Designing a minibinder against a Pseudonocardia Y family DNA polymerase

How can a small protein cover a surface where oily side chains, polar groups and charges lie side by side? This site, built from strands and loops, mixes tryptophan, tyrosine and valine with glutamine, arginine and backbone groups. Burying nonpolar surface is generally favorable, but a polar group stripped of water needs a new partner.

The target is a DNA polymerase Y family protein from an unclassified Pseudonocardia, possibly just one domain of it, and the binder has 66 residues. All structures and binding effects here are computed, and would take experiments to confirm.

Target sequence: MPPDPVPVRLLAADGTEVHPAAPDLLDGIPHRVAGGAPDREVTGWAGPWPVHTRWWAPDGPGPAVRLQVVLADGAALLLVHRGGRWEVTGVYD

Starting binder: MHISYKEAKKKYPELAKEVDEKVKKMPKEHKRAAKALYKILLIEFAETGDEELLDAIKNGLPLHFR

Predicted structure:
Amino acid sequence: MPPDPVPVRLLAADGTEVHPAAPDLLDGIPHRVAGGAPDREVTGWAGPWPVHTRWWAPDGPGPAVRLQVVLADGAALLLVHRGGRWEVTGVYD
Amino acid sequence: MHISYKEAKKKYPELAKEVDEKVKKMPKEHKRAAKALYKILLIEFAETGDEELLDAIKNGLPLHFR
Repeated sequence: MPPDPVPVRLLAADGTEVHPAAPDLLDGIPHRVAGGAPDREVTGWAGPWPVHTRWWAPDGPGPAVRLQVVLADGAALLLVHRGGRWEVTGVYD
Repeated sequence: MHISYKEAKKKYPELAKEVDEKVKKMPKEHKRAAKALYKILLIEFAETGDEELLDAIKNGLPLHFR
């Protein structure tokens, strides 16, 4: 059973929040993920790109953007941006 | 909870070989991060069949590093 999504903030070097400017473009350079403890440094990322699963359905999750980030400790996260916020939907290490 | 990388590799062994080759070509300082990012794509593709993930694996991720 998958864990519940965890809300997080994706932050640039100056502490401002990073969000998608478009489905394939971020509005800043991610430097850390905050909101989980501890705050974790981003060393790499892939994406963003749109989530196509049931985005059109009236009872579906709505439009979303996916981003994969790699953290300094070697872990990787799958982030999904929906409704103005990022949530961690997968953790890989 | 996602399927394991081992299970994804069993389901798509040729694609897993492509992932390994792309990671091998990365500079040493980026190989671990690249491997992690490609592993996520293979797992997600194996679970969902999303052809955009397949295309990302085959055509190369737009990878970014600091």

Each step mutates the binder, always starting from the best design so far.

1. Should p.Ala36Ile with p.Ala56Phe be avoided? No, the pair boosts predicted binding. In the binder's third helix, Ala36 only grazes target Val70 and Ala76, whereas isoleucine rests against Val70 and Gly74. In the fourth helix, Phe56 reaches target Trp49, where alanine has no lasting contact. Binder Glu44 also gains a salt bridge to target Arg66. Both larger side chains plausibly bury more nonpolar surface, though their shares cannot be separated. Both are carried forward.

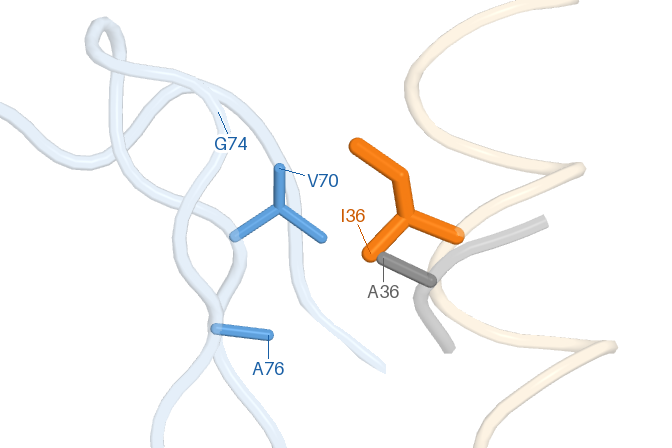
The p.Ala36Ile site, with the old side chain in gray, the new one in orange and target Val70, Gly74 and Ala76 in blue. The close-ups each come from a single predicted structure, whose polar contacts are dashed; the text counts only contacts that most of the models share.

2. Does p.Glu44Arg with p.Leu63Thr reduce the binder's affinity for the target? Yes, predicted affinity decreases. Glu44, in the third helix, forms a salt bridge with target Arg66 and a hydrogen bond with Gln68. Arginine trades these for packing against target Tyr92. In the binder's strand, position 63 touches target Ala46 as either residue. The lost polar bonds or threonine's smaller nonpolar surface could be responsible, and the pair is dropped.

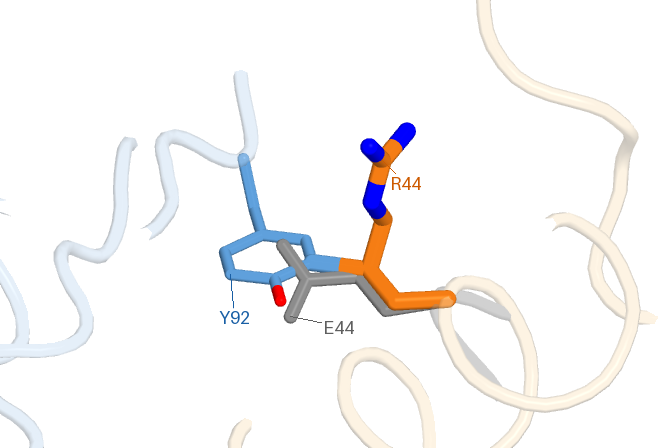
The p.Glu44Arg site beside target Tyr92, with the old binder laid onto the new pose.

3. Does p.Ala33Thr with p.Glu44Arg weaken or strengthen the binder's grip? It strengthens the modelled grip. Thr33, in the third helix, settles against target Val70, which alanine only brushes. Arg44 lies along target Leu78 and Tyr92, packing that may offset the like charge of target Arg66 nearby. Binder His2 and Leu37 also gain hydrogen bonds to the target. Both mutations are kept. The same arginine appears in step 2, so a losing pair need not condemn each member.

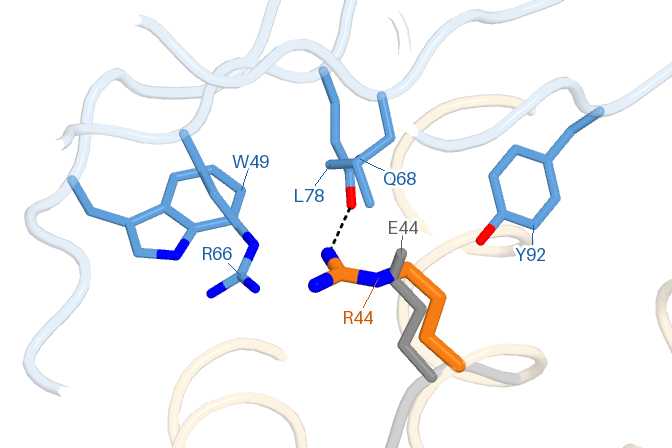
The p.Glu44Arg site among target Arg66, Gln68, Leu78 and Tyr92.

4. Should we expect p.Leu61Gly with p.His64Arg to leave binding intact, or change it? Expect a change for the worse. Leu61, in a binder loop, covers target Ala46 and Trp49, and glycine has no side chain to do so. Arg64 preserves histidine's backbone hydrogen bond and packing with target Trp45. The missing leucine is therefore the likelier cause, perhaps along with a floppier loop. Neither mutation is kept.

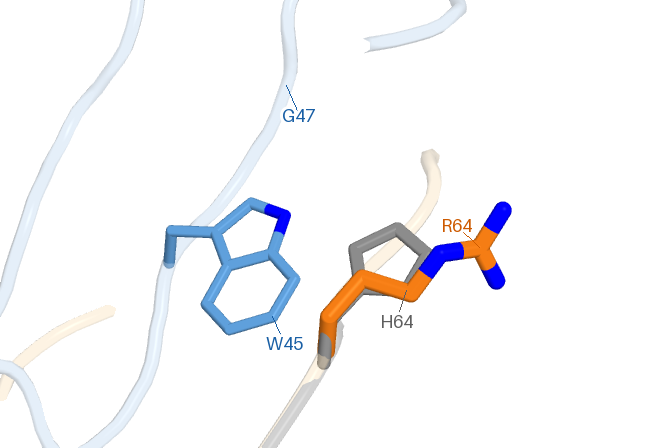
The p.His64Arg site with target Trp45 and Gly47.

5. Should p.Ile36Leu with p.Arg44Ala be avoided? Yes, predicted binding drops sharply. Leu36 still meets target Val70 but shifts from Gly74 to Ala76. Ala44 gives up arginine's packing against target Leu78 and Tyr92, and binder His2 loses its hydrogen bond to the target's Val91 backbone. Removing the like charge apparently cannot make up for these changes, and the pair is discarded.

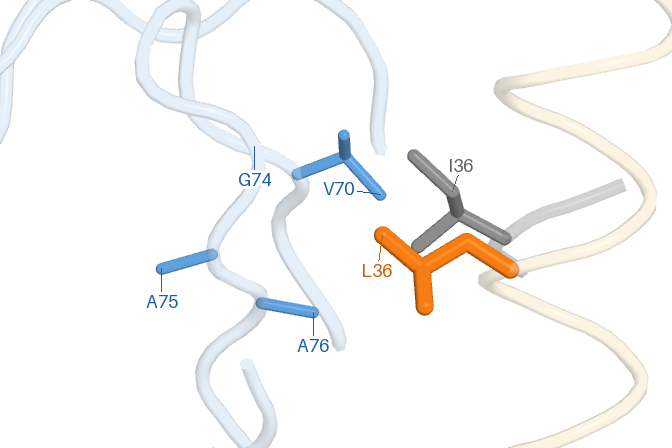
The p.Ile36Leu site with target Val70, Gly74 and Ala76.

6. Does p.Glu52Met with p.Phe65Leu reduce affinity? Yes, computed affinity falls a long way. Glu52, in the fourth helix, only skims target Trp49, while methionine lies against Trp49 and Pro50. Position 65, in the strand, has little target contact either way. Elsewhere, binder His2 loses its bond to target Val91, and binder Leu63 leaves target Ala46. Contacts at the mutated positions do not explain so large a loss, and both mutations are set aside.

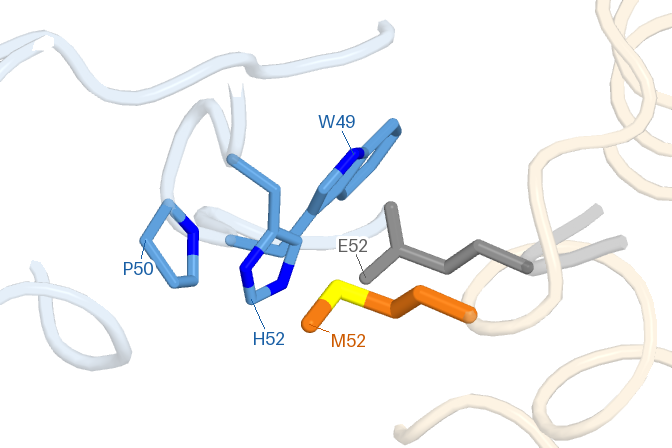
The p.Glu52Met site with target Trp49, Pro50 and His52.

7. Would p.Phe65Leu with p.Arg66Tyr weaken or strengthen the grip? It is predicted to weaken it. The binder's terminal Arg66 makes a salt bridge to target Glu41 and hydrogen bonds to His31 and the Val42 backbone. Tyrosine exchanges these for bonds to target Trp45 and the Pro30 backbone. Leu65 stays marginal, but binder Leu63 again loses target Ala46, hinting that Phe65 helps support the binder's strand. The pair is not kept.

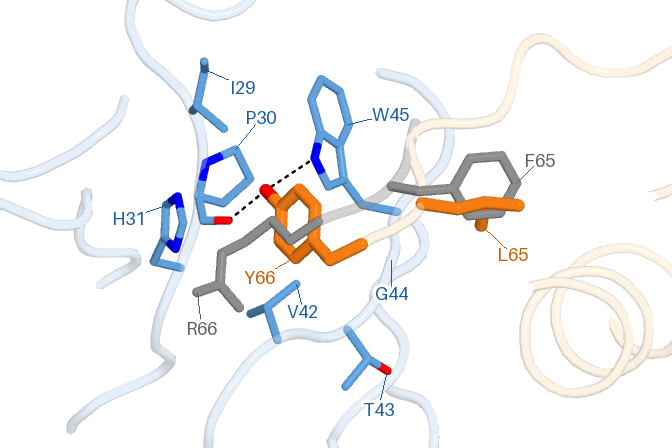
The p.Arg66Tyr and p.Phe65Leu sites with target Ile29 to His31 and Val42 to Trp45.

8. Should we expect p.Arg66Asn alone to leave binding intact, or change it? Expect a change for the better. Asparagine gives up arginine's salt bridge to target Glu41 and its contacts with Ile29, His31 and Trp45. It keeps hydrogen bonds to the target backbone at Val42 and Thr43, adds one at Pro30, and nestles against Thr43. A short amide may satisfy these backbone groups with less loss of freedom than arginine and less bulk than tyrosine. Asn66 is carried forward.

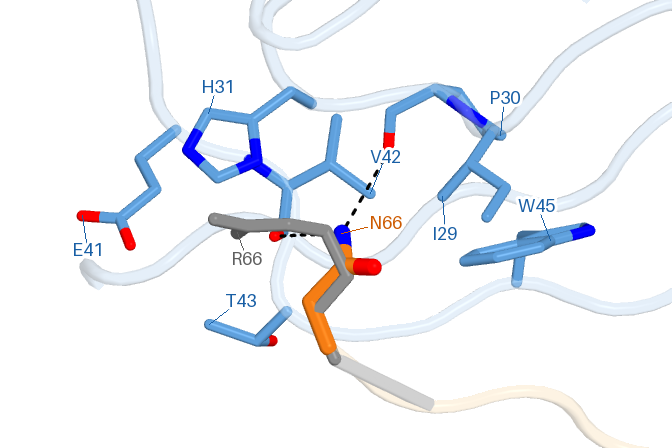
The p.Arg66Asn site with target Pro30, His31, Glu41, Val42 and Thr43.

9. Should p.Glu52Ala be avoided? Yes, modelled binding drops. Glutamate lightly touches target Trp49, Pro50 and His52, while alanine makes no lasting contact, and binder Ile40 loses touch with target Ala76. Such faint contacts explain little. Glutamate's charge or its preference for water may suit this edge of the interface, which would also fit the methionine result in step 6. Glu52 stays.

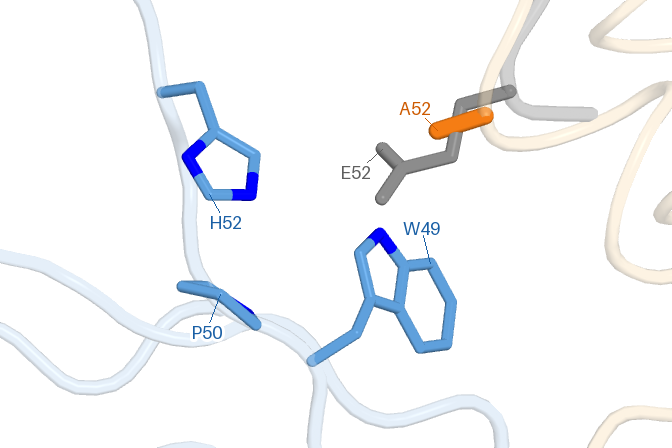
The p.Glu52Ala site with target Trp49, Pro50 and His52.

10. Does p.Ile36Trp with p.Leu37Phe reduce affinity? Yes, predicted affinity decreases greatly. Trp36 keeps target Val70, reaches Ala76, Tyr92 and Asp93, and bonds to the Gly74 backbone. Phe37 retains leucine's partners and adds target Gly44, Ala46 and Val69. These gains do not account for the result, although binder Ile40 loses target Ala76. Adjacent bulky rings may disturb how the third helix sits, and both are rejected.

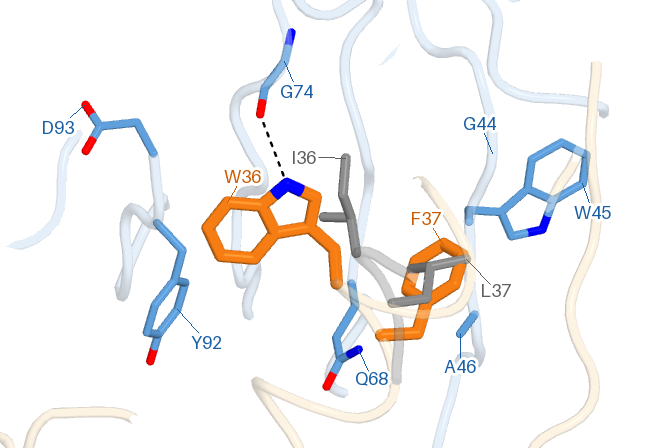
The p.Leu37Phe and p.Ile36Trp sites with target Trp45, Gln68, Gly74, Tyr92 and Asp93.

11. Does p.Lys11Leu with p.Leu41Thr loosen or tighten the grip? It tightens the computed grip. Position 11, in the first helix, has no lasting target contact as either residue. In the third helix, Leu41 simply leans on target Gln68, while threonine hydrogen bonds to it, plausibly a better match for an amide. Binder Pro62 also gains a backbone bond with target Gly47 and packing against Trp49. An indirect contribution from Leu11 remains possible, and both mutations join the best design so far.

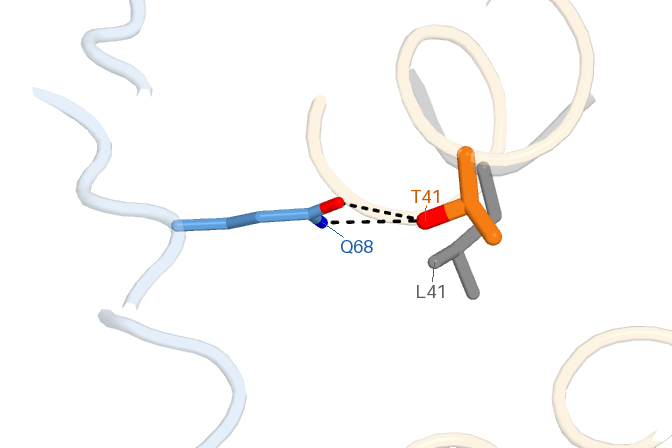
The p.Leu41Thr site beside target Gln68.

12. Should we expect p.Phe56Val with p.Pro62Met to leave binding intact, or change it? Expect a large change for the worse. Phe56 and the loop residue Pro62 both press against target Trp49, and neither replacement does. Met62 also lacks the backbone hydrogen bond to target Gly47. Valine is probably too short to reach the ring, while methionine may let a loop shaped by proline relax. Both are dropped.

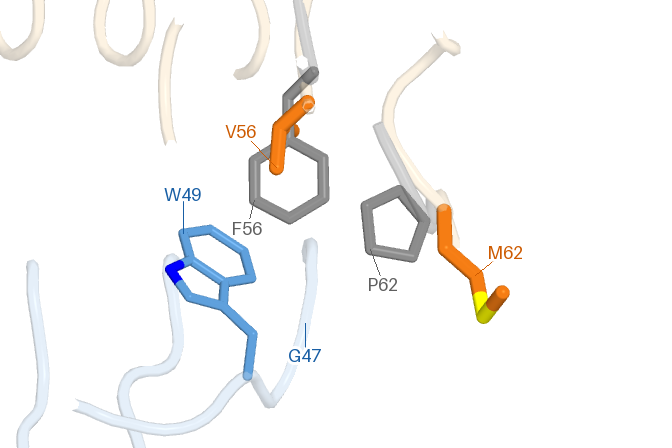
The p.Pro62Met and p.Phe56Val sites with target Gly47 and Trp49.

13. Should p.Ile36Tyr with p.Leu61Met be avoided? Yes, predicted binding falls steeply. Tyr36 keeps isoleucine's contacts with target Val70 and Gly74 and adds a hydrogen bond to the Gly74 backbone. Met61, however, loses leucine's hold on target Ala46 and Trp49, and binder Pro62 leaves that tryptophan too. Uncovering it may be the cost, as in step 4, though a ring at position 36 could also contribute. Neither mutation is retained.

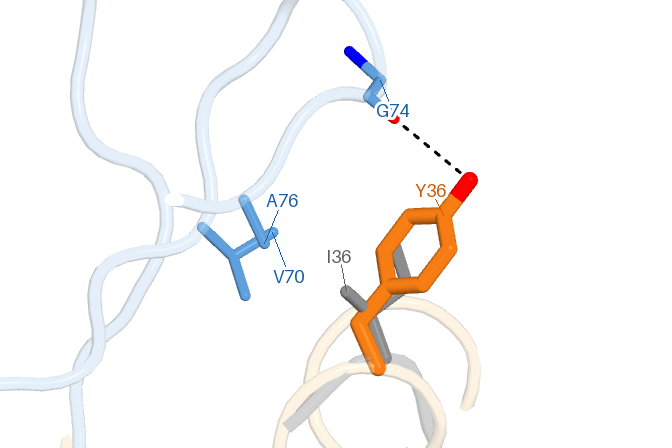
The p.Ile36Tyr site with target Val70, Gly74 and Ala76.

14. Does p.Thr33Phe with p.Phe65Met reduce affinity? Yes, modelled affinity is much lower. Phe33 still touches target Val70 but loses threonine's hydrogen bond to Thr43 and its contact with Gly44. Met65, like phenylalanine, hardly meets the target. Binder Ile36, Leu37 and Ile40 all give up some contact, suggesting that the larger side chain at position 33 nudges the third helix out of place. The pair is discarded.

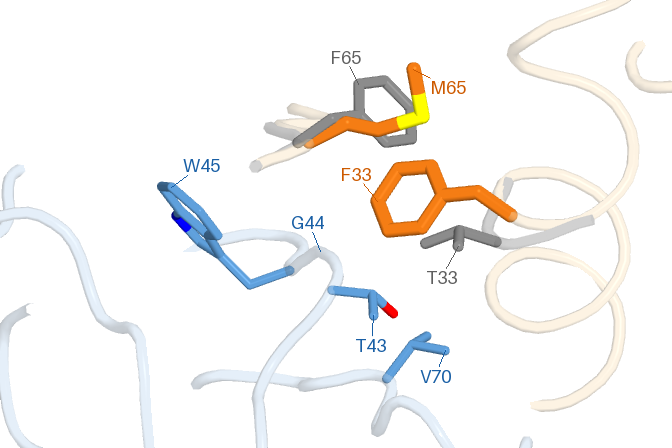
The p.Thr33Phe and p.Phe65Met sites with target Thr43, Gly44, Trp45 and Val70.

15. Would p.Arg44Asp with p.Phe56Leu weaken or strengthen the grip? It weakens the predicted grip. Aspartate forms a salt bridge with target Arg66, but surrenders the hydrogen bond that arginine now makes to target Gln68 and its packing against Leu78 and Tyr92. Leu56 still reaches target Trp49, though without an aromatic face. Binder His2 and Thr33 lose hydrogen bonds as well. Matching the charges seems not to repay these losses, so Arg44 and Phe56 remain.

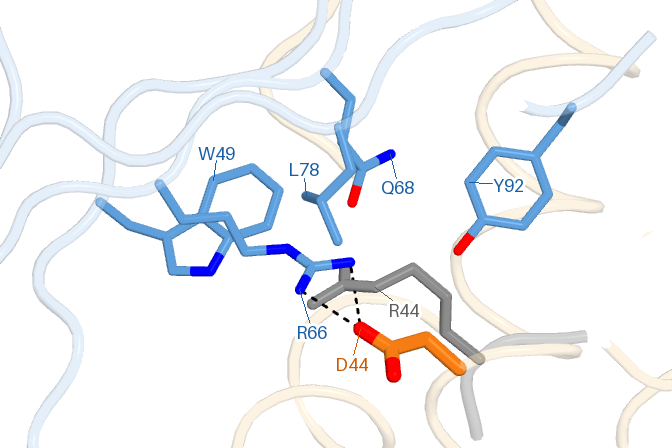
The p.Arg44Asp site among target Arg66, Gln68, Leu78 and Tyr92.

16. Should we expect p.Met1Glu with p.Arg44Glu to leave binding intact, or change it? Expect it to become far worse. The binder's first residue only brushes the target's own Met1 in either form. Glu44 pairs with target Arg66 and keeps the bond to Gln68, but no longer covers Leu78 and Tyr92. Together with steps 5 and 15, this suggests that the packing matters more than the salt bridge here, although no step isolates position 44. Neither mutation is kept.

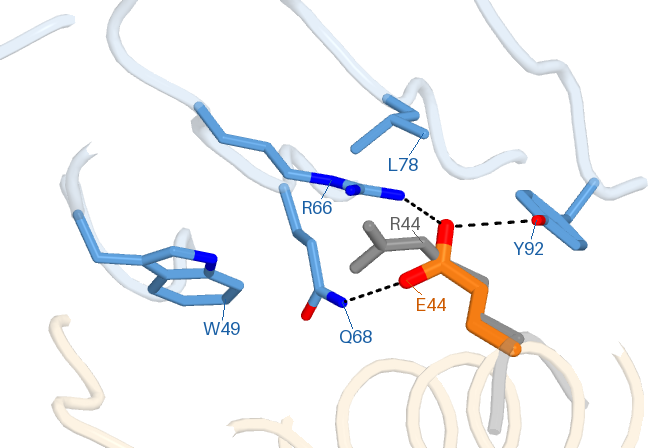
The p.Arg44Glu site among target Arg66, Gln68, Leu78 and Tyr92.

17. Should p.Thr41Ile with p.Leu63Ile be avoided? Yes, computed binding drops. Isoleucine branches like threonine but has no hydroxyl, so position 41 touches target Gln68 without hydrogen bonding to it. Position 63 only grazes target Trp45 and Ala46 either way, while binder Ile40 and Pro62 lose some packing. As in step 11, a polar partner for the glutamine appears preferable to a nonpolar one. The pair is dropped.

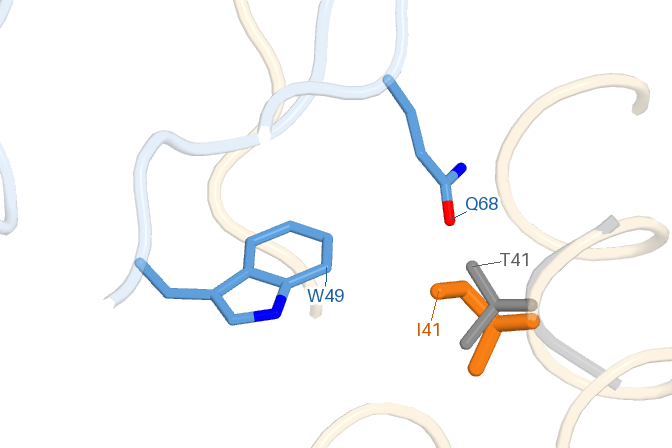
The p.Thr41Ile site with target Trp49 and Gln68.

18. Does p.Glu52Ile with p.Leu63Lys reduce affinity? Yes, predicted affinity falls sharply. Both positions go from glancing to closer contact: Ile52 meets target Trp49 and Pro50, and Lys63 lies against target Trp45 with a backbone hydrogen bond. Meanwhile, binder Leu61 loses target Ala46 and Trp49, and binder Ile40 loses target Ala76. The new contacts may displace more useful ones, and both mutations are set aside.

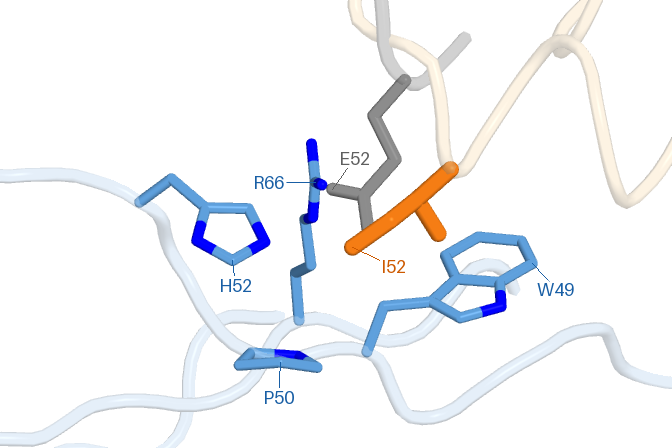
The p.Glu52Ile site with target Trp49, Pro50, His52 and Arg66.

19. Does p.Met1Ile with p.Ile40Met weaken or strengthen the grip? Neither, the modelled grip is essentially unchanged. Ile1 loses a faint contact with target Met1. In the third helix, Met40 keeps isoleucine's contacts with target Gln68, Ala76 and Tyr92 and extends to Leu77 and Leu78. The cost of ordering a flexible methionine may cancel its extra reach. The best design so far stays as it is.

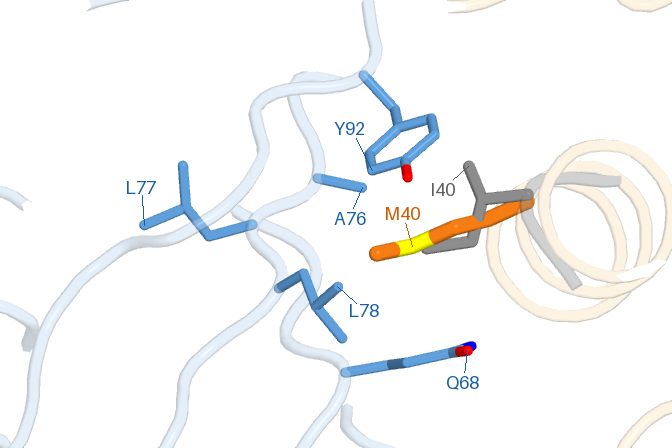
The p.Ile40Met site with target Gln68, Ala76, Leu77, Leu78 and Tyr92.

The best design overall comes from step 11 and carries p.Lys11Leu, p.Ala33Thr, p.Ala36Ile, p.Leu41Thr, p.Glu44Arg, p.Ala56Phe and p.Arg66Asn. It is predicted to bind far better than the starting binder, and its interface is modelled with confidence.

Final binder: MHISYKEAKKLYPELAKEVDEKVKKMPKEHKRTAKILYKITLIRFAETGDEELLDFIKNGLPLHFN

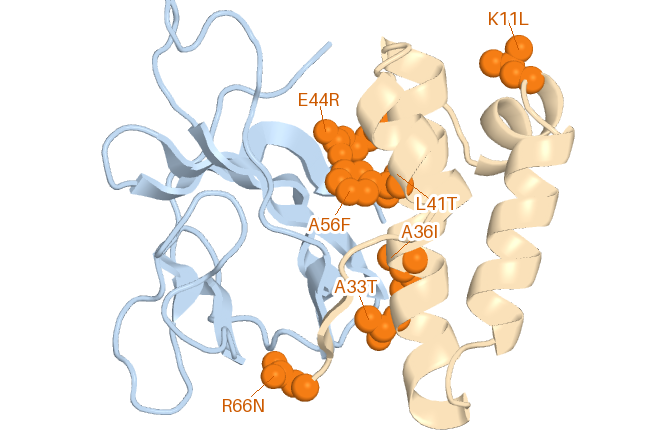
The whole final complex, with the target in pale blue, the binder in pale orange and the side chains that differ from the start as orange spheres.

What, then, does this target want from a binder? Along the third helix, the predictions favor medium-sized aliphatic side chains at positions 36, 37 and 40, covering the target around Trp45, Val70, Ala76 and Tyr92. Beside them, they favor small hydroxyl side chains at 33 and 41, bonding to target Thr43 and Gln68, and a long arginine at 44 that reaches target Leu78 and Tyr92 despite the positive charge nearby.

They also favor surrounding target Trp49 with binder Phe56, Leu61 and Pro62, and pairing the backbone of binder positions 62, 64 and 66 with target Gly47, Trp45 and Thr43. Single mutations support a short amide at binder position 66 and glutamate at 52. The other preferences are less certain, since they rest on paired mutations.

The predictions argue against designs that put aromatic rings at binder positions 33, 36 or 37, place nonpolar residues at 41 or 52, shorten Arg44, replace Phe65 or uncover target Trp49. Even leucine for Ile36 appears in a much poorer pair. An added contact or salt bridge is best judged alongside what the rest of the interface gives up for it.